# Fitting a minibinder to an anti-sigma factor

The surface this binder covers is a mostly helical face of an anti-sigma factor from an unclassified member of the Gallionellaceae. Leucines, isoleucines, valines and alanines make much of it hydrophobic, with polar and charged side chains among them.

Target sequence: MPGRRPTRRGENQLIRIENDRLLISGPLTLETIGEIAATPLCAEQPVRVIDLGEVEKVDSAAVALLLHWLRQVAQKECKLTFANVPKELHSLAALYDVADILALSANEKA

Starting binder, 87 residues in four helices: SKTVDEIIEEINKAGEKAVKENGLDDFAKKLRESLSEEEVKKIRKKARKAIEKQLKEADEDDEEEAIEKFKKEILAIFALALLPLPE

In silico complex, binder last:
Amino acid sequence: MPGRRPTRRGENQLIRIENDRLLISGPLTLETIGEIAATPLCAEQPVRVIDLGEVEKVDSAAVALLLHWLRQVAQKECKLTFANVPKELHSLAALYDVADILALSANEKA
Amino acid sequence: SKTVDEIIEEINKAGEKAVKENGLDDFAKKLRESLSEEEVKKIRKKARKAIEKQLKEADEDDEEEAIEKFKKEILAIFALALLPLPE
């Protein structure tokens, strides 16, 4: 894989928060989710939407991250939706039959 | 050929190593704690079933490569987030 310059956006992070929207860019993998996972979603400005439109690569850690965030906000009566989910991430979630837990299908039913 | 249990053990060990190397210990624990025991049990069973299915289908062609790819890319979520698979 060719390297890029710069590989980070917004202060050396793969994430950017704009109001209630968290935008993720670049790879969402075992190597990258650690910094992203520490992001509090229900702080003073709750995040309501995770935008995955600029995600370039995923592995199954991405599914784990989405589960983590969904559960974090559910504990605090916040709501979260995922937008622009990459096709590969859909496939990984479906493989483990967790797409309905993540509410990726737009319907309330899996 | 490897058995399903051997593959699961390899995934668990690789996942524990990857979690440590990437600083994900707290993430994995918080995720596990946020899921009910029934949700974890259900997901773990589906992961095991998926491994069994892939191993059965791969026996006819190139089992080791298919399983190795499956281990690396597809099942890391359960090793990363839901370790260990139940005894």
């Amino acid at each position: 894989m060719p390297g890029r310059r710069p590989t980070r956006r917004g202060e050396n992070q793969l994430i950017r928060i704009e109001n209630d929207r968290l935008l993720i860019s670049g790879p969402l993998t075992l190597e990258t989710i650690g910094e992203i996972a520490a992001t509090p979603l229900c702080a003073e400005q709750p995040v309501r939407v995770i935008d995955l439109g600029e995600v370039e690569k995923v592995d199954s850690a991405a599914v784990a991250l989405l589960l983590h965030w969904l559960r974090q906000v559910a504990q605090k009566e916040c709501k979260l939706t995922f937008a622009n989910v990459p096709k590969e991430l859909h496939s990984l979630a479906a493989l483990y039959d967790v797409a309905d837990i993540l509410a990726l299908s737009a319907n309330e039913k899996a | 050929s490897k058995t399903v249990d051997e593959i699961i053990e390899e995934i668990n060990k690789a996942g524990e190593k990857a979690v440590k190397e990437n600083g994900l210990d707290d993430f994995a624990k918080k995720l596990r704690e946020s899921l009910s025991e029934e949700e974890v049990k259900k997901i773990r069973k589906k992961a095991r079933k998926a491994i069994e299915k892939q191993l059965k289908e791969a026996d006819e062609d190139d089992e080791e490569e298919a399983i190795e790819k499956f281990k690396k890319e597809i099942l890391a979520i359960f090793a990363l987030a839901l370790l260990p698979l139940p005894e």

At the start, binder helix 2 lays Phe27 and Leu31 against the region around target Ala64 and His68. Helix 3 reaches target Arg71 and Asp97, while helix 4 meets target Ser60 and Tyr96. Every structure and binding effect here is computed, not measured.

Each mutant is built from, and compared with, the best design so far, called the reference. Substitutions always refer to the binder.

Mutant 1. Q: After N12M/E73K, does the binder bind the target more or less avidly? A: More avidly, by prediction, and this becomes the reference. Glu73 in binder helix 4 only grazes target Ser60 and Leu92, whereas Lys73 hydrogen-bonds to Ser60 through its backbone, as neighbouring binder Ile74 now does. Binder Leu80 gains contact with target Ala64, and binder Phe78 leaves target Tyr96. Since the new bonds use the backbone, the gain may come from how the helix sits. Position 12 makes no lasting contact, but neither substitution is tested alone.

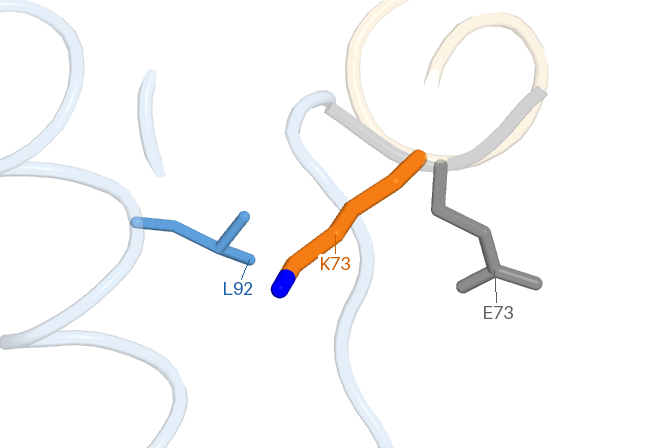
E73K near target Leu92, with the old side chain in gray, the new one in orange and the target in blue. In every panel, a dashed line is a polar contact in that particular model; the text counts only contacts that most of the models share.

Mutant 2. Q: Would K42R/D61E/I77K/P84G be a step backward? A: Yes, predicted binding worsens greatly. Binder Ile77 rests on target Ser60, Ala64 and Tyr96, while Lys77 holds no steady contact, and binder Lys73 loses one bond to Ser60. Putting a charge on this largely hydrophobic patch probably outweighs the new salt bridge from binder Arg42 to target Asp97. Loop positions 61 and 84 stay off the target.

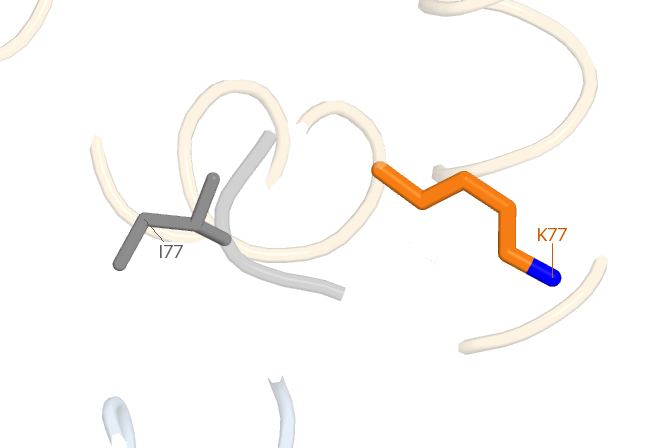
I77K, with the old binder overlaid on the new pose and no target residue near enough to draw.

Mutant 3. Q: Is N22D worth making? A: Probably not; binding is predicted to fall steeply. Asn22 in binder helix 1 brushes target Leu30 and Glu31, and with aspartate the binder cannot be placed reliably. The two side chains are nearly the same shape, so repulsion from Glu31 is a plausible cause.

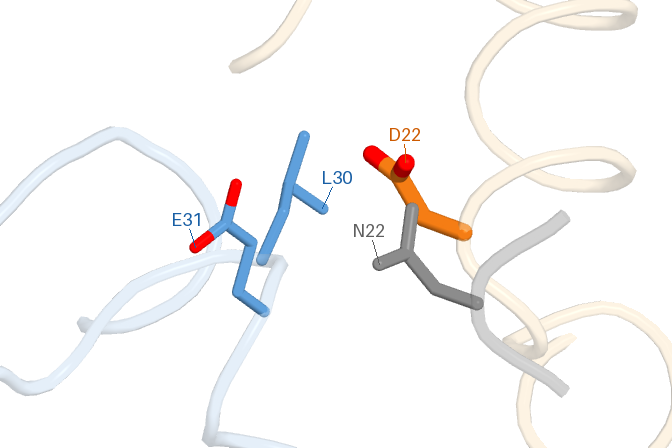
N22D beside target Leu30 and Glu31.

Mutant 4. Q: Would you expect F27Y to destabilise the complex? A: Yes, strong destabilisation is predicted. Binder Phe27 nestles among target Ile33, Ala37, Ala64, Leu65 and His68. Tyrosine adds just a hydroxyl, yet no dependable binding mode remains. This mostly nonpolar pocket seems to tolerate extra size or polarity poorly.

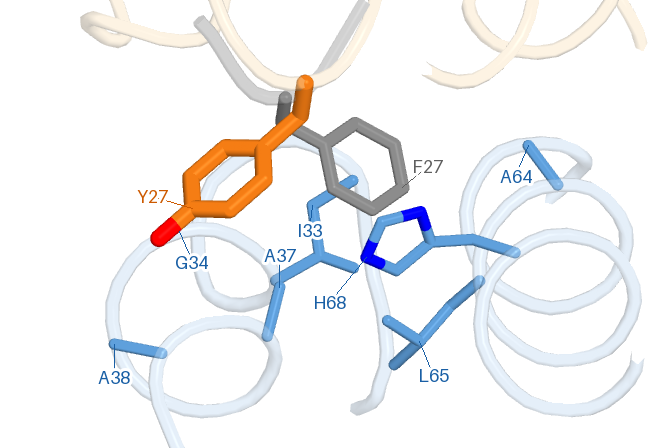
F27Y among target Ile33, Ala37, Ala64, Leu65 and His68.

Mutant 5. Q: Any binding benefit from D26Y/L35I/E39D/K73Y? A: None; the set is a major predicted liability. In the reference, binder Leu35 touches target Leu67, binder Glu39 pairs with target Arg71, and binder Lys73 bonds to target Ser60. Position 26 has no steady partner. The mutant's placement is uncertain, so the contacts cannot single out a cause.

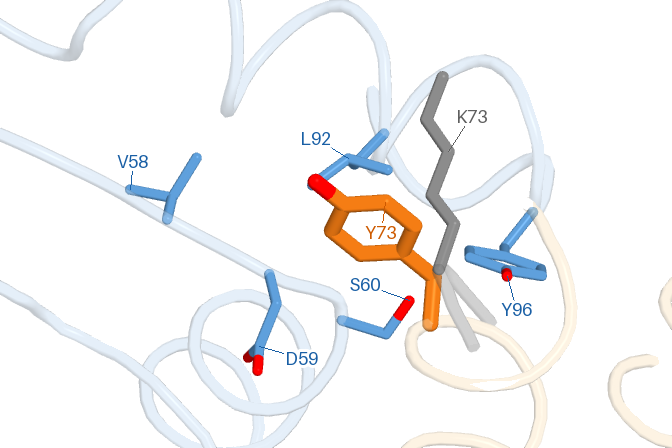
K73Y with target Val58, Asp59, Ser60, Leu92 and Tyr96.

Mutant 6. Q: What is the expected affinity change for L31M/S34T/K46R/L75W? A: A large decrease, with no convincing complex. The set alters binder Leu31, which lies on target Ala64, Leu67 and His68, along with the residues facing target Arg71 and Asp97. It also puts a bulky tryptophan where binder Leu75 skims target Leu30 and Ser60. Crowding is possible, but unproven.

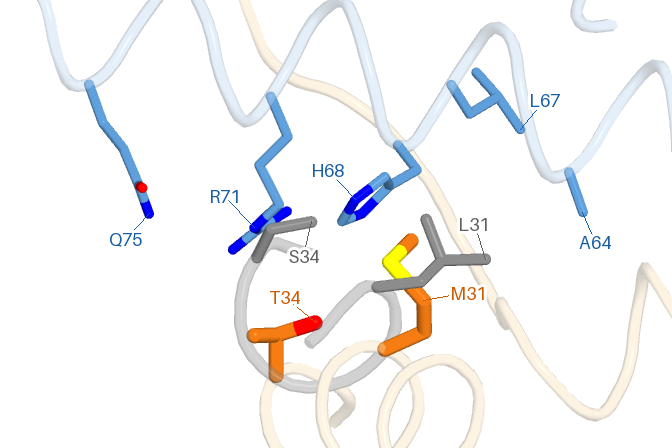
L31M/S34T with target Ala64, Leu67, His68, Arg71 and Gln75.

Mutant 7. Q: With F27W, does the binder hold on more or less avidly? A: Far less avidly, the prediction says. Binder Trp27 keeps all of phenylalanine's partners and adds a hydrogen bond to target His68. Elsewhere, though, binder Lys73 and Ala76 each lose a bond to target Ser60, and binder Ala47 leaves target Tyr96. The larger ring may prop the binder out of position, buying one local bond at the expense of distant ones.

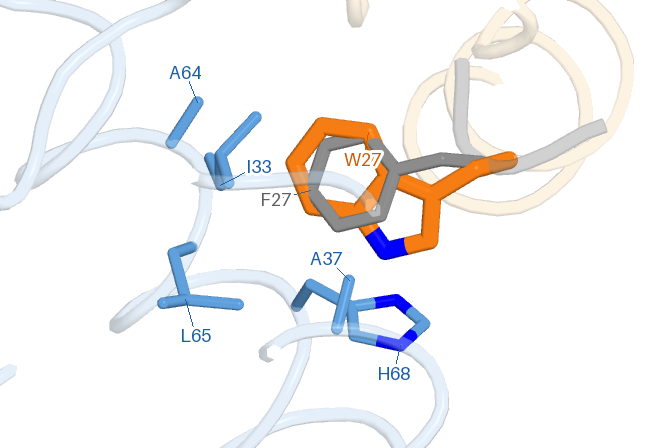
F27W among target Ile33, Ala37, Ala64, Leu65 and His68.

Mutant 8. Q: Would S34T/A50K/I77Q/L80F set the binder back? A: Yes, modelled binding is much worse, and no clear docking emerges. Binder Ala50, on target Leu95, and binder Ile77, on target Ala64 and Tyr96, both turn polar, which may spoil hydrophobic packing. Larger side chains at position 34, by target Arg71, and position 80, by target Leu30, could also contribute.

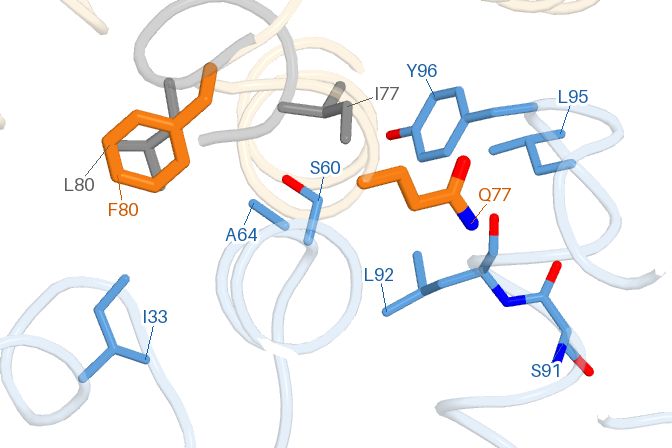
I77Q/L80F overlaid on the reference pose, near target Ile33, Ser60, Ala64 and Tyr96.

Mutant 9. Q: How about F27Y/K30R/K46Y/A50T: worth it? A: Probably not; a large loss of binding is predicted, and the binder's position is unresolved. F27Y is damaging alone and may suffice here. Binder Lys46 also surrenders the charge that pairs with target Asp97, and position 50 grows beside target Leu95. Binder Lys30 has no steady contact to lose.

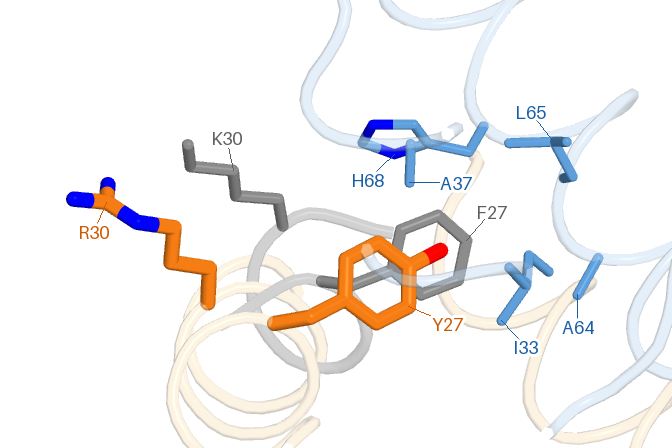
F27Y/K30R with target Ile33, Ala37, Ala64, Leu65 and His68.

Mutant 10. Q: Is L24M/L35Y/E39P/L80V likely to destabilise the complex? A: Yes, severely, according to the computation, which finds no trustworthy arrangement. The three binder leucines cover hydrophobic target residues including Leu30, Ile33, Ala64 and Leu67. Proline removes the charge that meets target Arg71 and, lacking a backbone NH, may disturb helix 3. Any of these could matter.

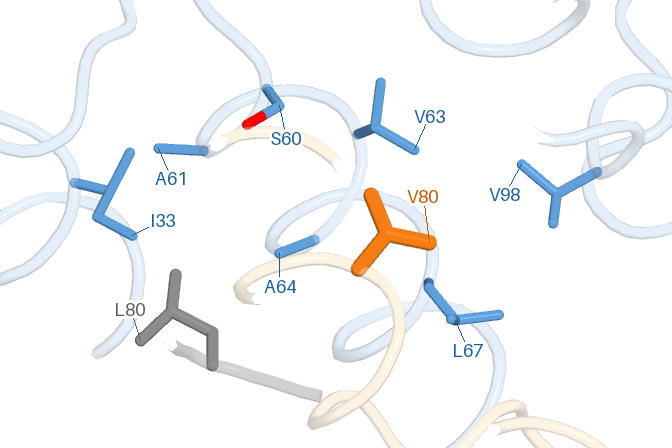
L80V overlaid on the reference pose, near target Ile33, Ala61, Val63 and Ala64.

Mutant 11. Q: Does E39R/I74L/L75A/I77R bring any binding benefit? A: None; it carries a heavy predicted cost and leaves the docking in doubt. Arginine replaces both the binder glutamate paired with target Arg71 and the isoleucine seated on target Ala64 and Tyr96. Repulsion and a buried charge seem likelier culprits than the milder changes at positions 74 and 75, near target Ser60.

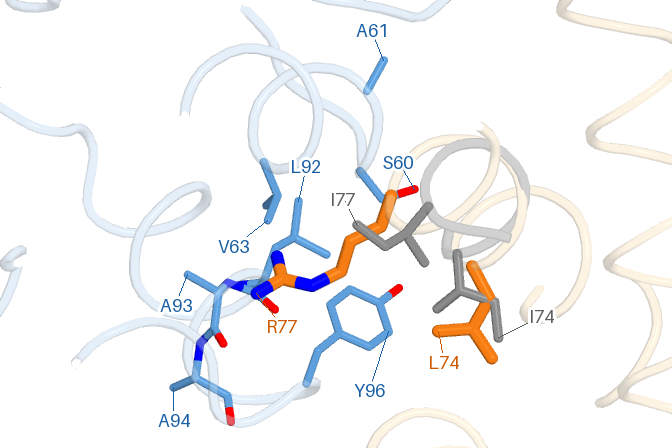
I74L/I77R overlaid on the reference pose, near target Ser60, Val63, Leu92 and Tyr96.

Mutant 12. Q: How is affinity expected to change with L35Y/K46N/K73L/I77Q? A: It drops sharply, and no reliable complex is found. The original residues meet target Leu67, Asp97, Ser60 and Tyr96, respectively. Once again a polar replacement for binder Ile77 accompanies a large loss, which is suggestive, although that position never changes alone.

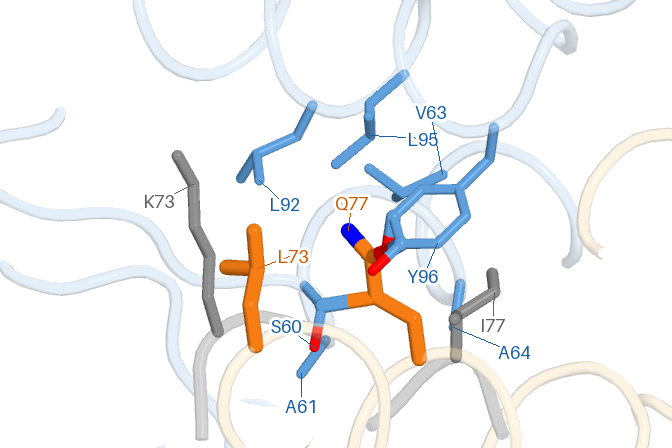
K73L/I77Q with target Ser60, Ala64, Leu92 and Tyr96.

Mutant 13. Q: After I74H, is binding more or less avid? A: More avid, as modelled, and His74 joins the reference. Binder Ile74 leans on target Tyr96 and bonds to target Ser60 through its backbone. Histidine keeps both interactions and adds a hydrogen bond to Tyr96. Tyrosine offers a ring and a hydroxyl, so a partner that can both pack and hydrogen-bond probably suits it better.

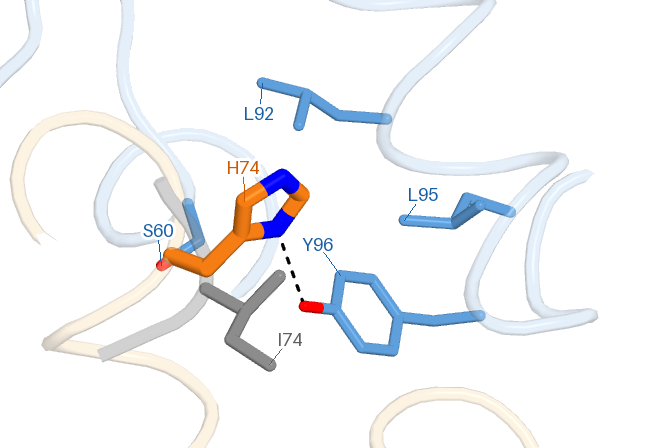
I74H with target Ser60, Leu92, Leu95 and Tyr96.

Mutant 14. Q: Would L31W/S34D/E39A/K73L be a step backward? A: Yes, a long one for predicted binding. In the current reference, binder Lys73 also bonds to the backbone of target Val58 and forms a salt bridge with target Glu88. Leucine keeps only the Ser60 bonds. Binder Trp31 adds a bond to the backbone of target Ala64, but binder Leu80 loses that same residue, perhaps through crowding. Position 34 stays on target Arg71, and position 39 loses a faint contact with target Ile101. The blame cannot be divided.

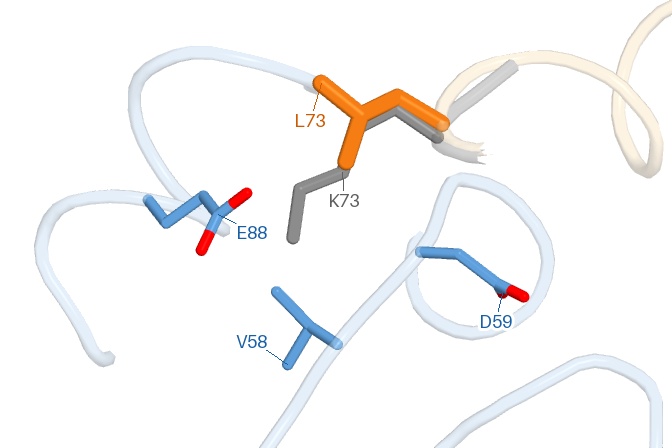
K73L with target Val58, Asp59 and Glu88.

Mutant 15. Q: Is A50L/L80V worth a try? A: Probably not; binding is predicted to fall. Binder Leu50 keeps target Leu95 and reaches target Tyr96 as well, but the shorter Val80 hardly reaches target Ala64. Lost packing at position 80 may outweigh the added contact, or leucine may fit position 50 awkwardly.

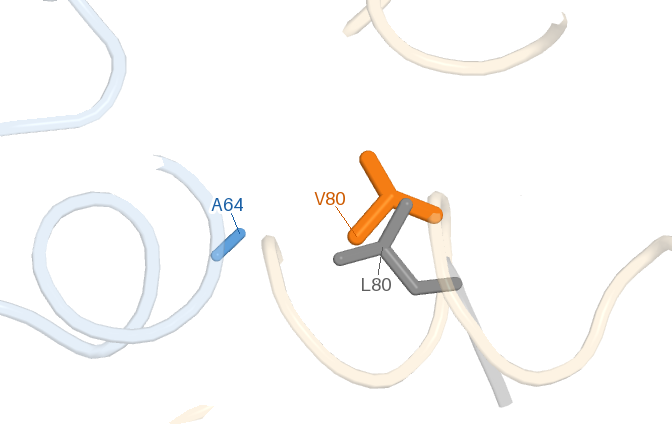
L80V beside target Ala64.

Mutant 16. Q: Would you expect K46N/F70H to destabilise the complex? A: No, computed stability is about the same, and the reference stands. Binder Asn46 keeps target Tyr96 but lets go of target Asp97, while position 70 loses a marginal touch on Tyr96. Binder Lys73 loses its salt bridge to target Glu88, and binder Lys72 nears the like-charged target Lys57. These charge interactions appear to count for little here.

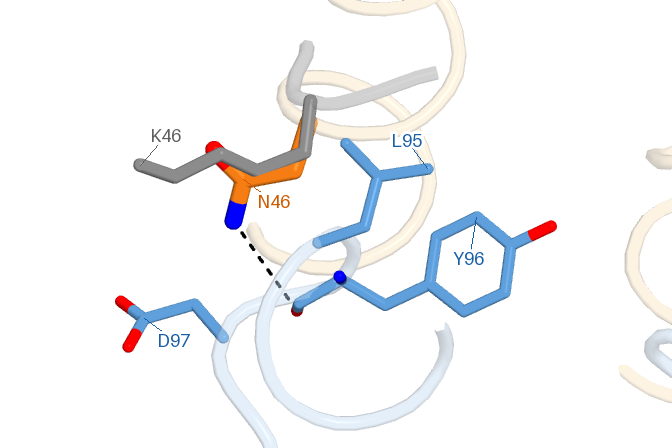
K46N with target Leu95, Tyr96 and Asp97.

Mutant 17. Q: Any binding benefit from L31P/I43L/K46H/L75Y? A: None; it is predicted to be a serious liability, with no settled binding mode. Proline is the leading suspect, since it can break helix 2 where binder Leu31 meets target Ala64, Leu67 and His68. Positions 43 and 46, on target Tyr96, and position 75, near target Ser60, may share responsibility.

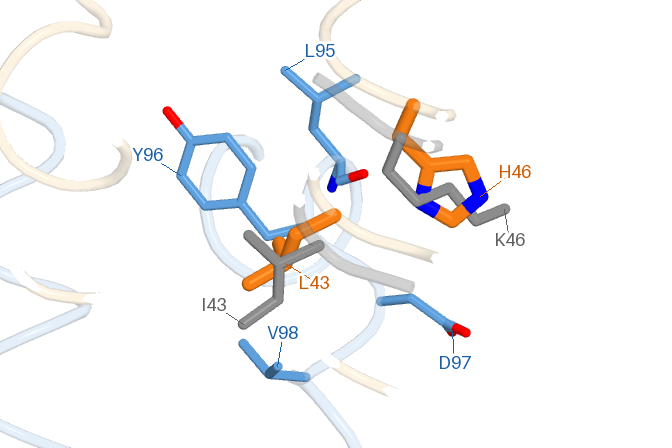
I43L/K46H with target Leu95, Tyr96, Asp97 and Val98.

Mutant 18. Q: What affinity change is expected for N22L/S34Q/L75M/A76G? A: An increase, and all four enter the reference. Binder Ser34 touches only target Arg71, whereas the longer Gln34 also packs against and hydrogen-bonds to target His68, and bonds to Arg71 through its backbone. Binder Leu22 extends its position's contact from target Leu30 to Glu31. Binder Gly76 sheds alanine's packing but keeps its bond to target Ser60, and Met75 remains peripheral. Binder Lys30, His74 and Ile77 gain contacts with target His68, Leu95 and Ala64, respectively. This suggests closer seating, with credit going to the whole set.

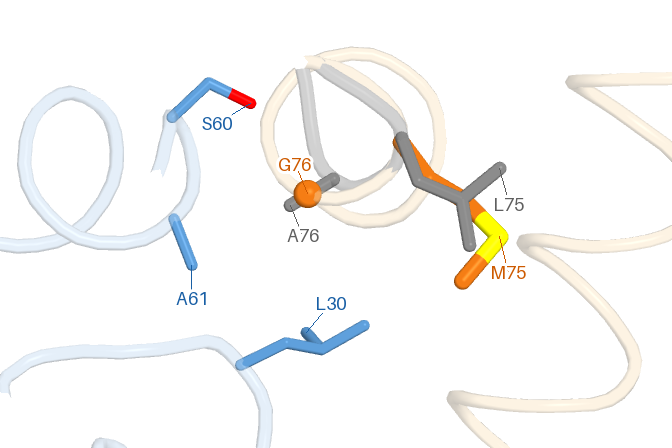
L75M/A76G with target Leu30, Ser60 and Ala61.

Mutant 19. Q: After D59K, does the binder bind more or less avidly? A: Apparently neither; predicted binding looks unchanged, and the substitution is not kept. This binder loop position has no steady target contact with either charge. Binder Phe27 and Leu80 slip off target Ile33 at no evident cost.

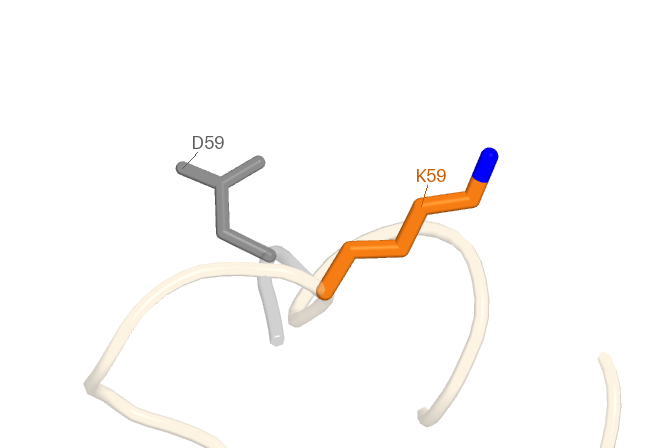
D59K, with no target residue near enough to draw.

The best design is mutant 18, which carries N12M/N22L/S34Q/E73K/I74H/L75M/A76G and is predicted to bind far better than the start.

Final sequence: SKTVDEIIEEIMKAGEKAVKELGLDDFAKKLREQLSEEEVKKIRKKARKAIEKQLKEADEDDEEEAIEKFKKKHMGIFALALLPLPE

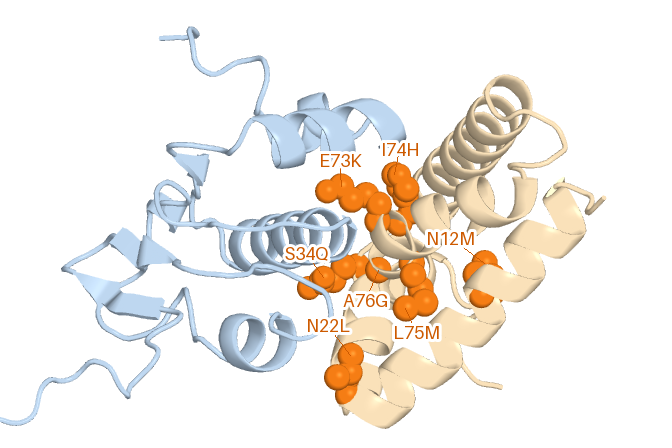
The final complex, with the target in pale blue, the binder in pale orange and side chains that differ from the start as orange spheres.

The predictions favour a binder built around closely fitted hydrophobic side chains. On helix 2, Phe27 fills the pocket formed by target Ile33, Ala37, Leu65 and His68, flanked by binder Leu24 and Leu31. On helix 4, Ile77 and Leu80 cover the area around target Ala64.

They also favour well-placed polar contacts. The backbone of binder residues 73, 74, 76 and 77 hydrogen-bonds to target Ser60, and histidine at 74, facing target Tyr96, is the only gain traced to a single substitution. Lysine at 73, glutamine at 34, leucine at 22 and glycine at 76 are supported as members of successful combinations. Binder Glu39 and Lys42 complement the charges of target Arg71 and Asp97.

The clearest things to avoid in the binder are tyrosine or tryptophan at 27 and aspartate at 22. Evidence from combined substitutions also argues against polar or charged residues at 77, replacing Lys73 or Leu80, and prolines in the contacting helices. On this surface, a new hydrogen bond seems to help predicted binding only when the surrounding fit survives.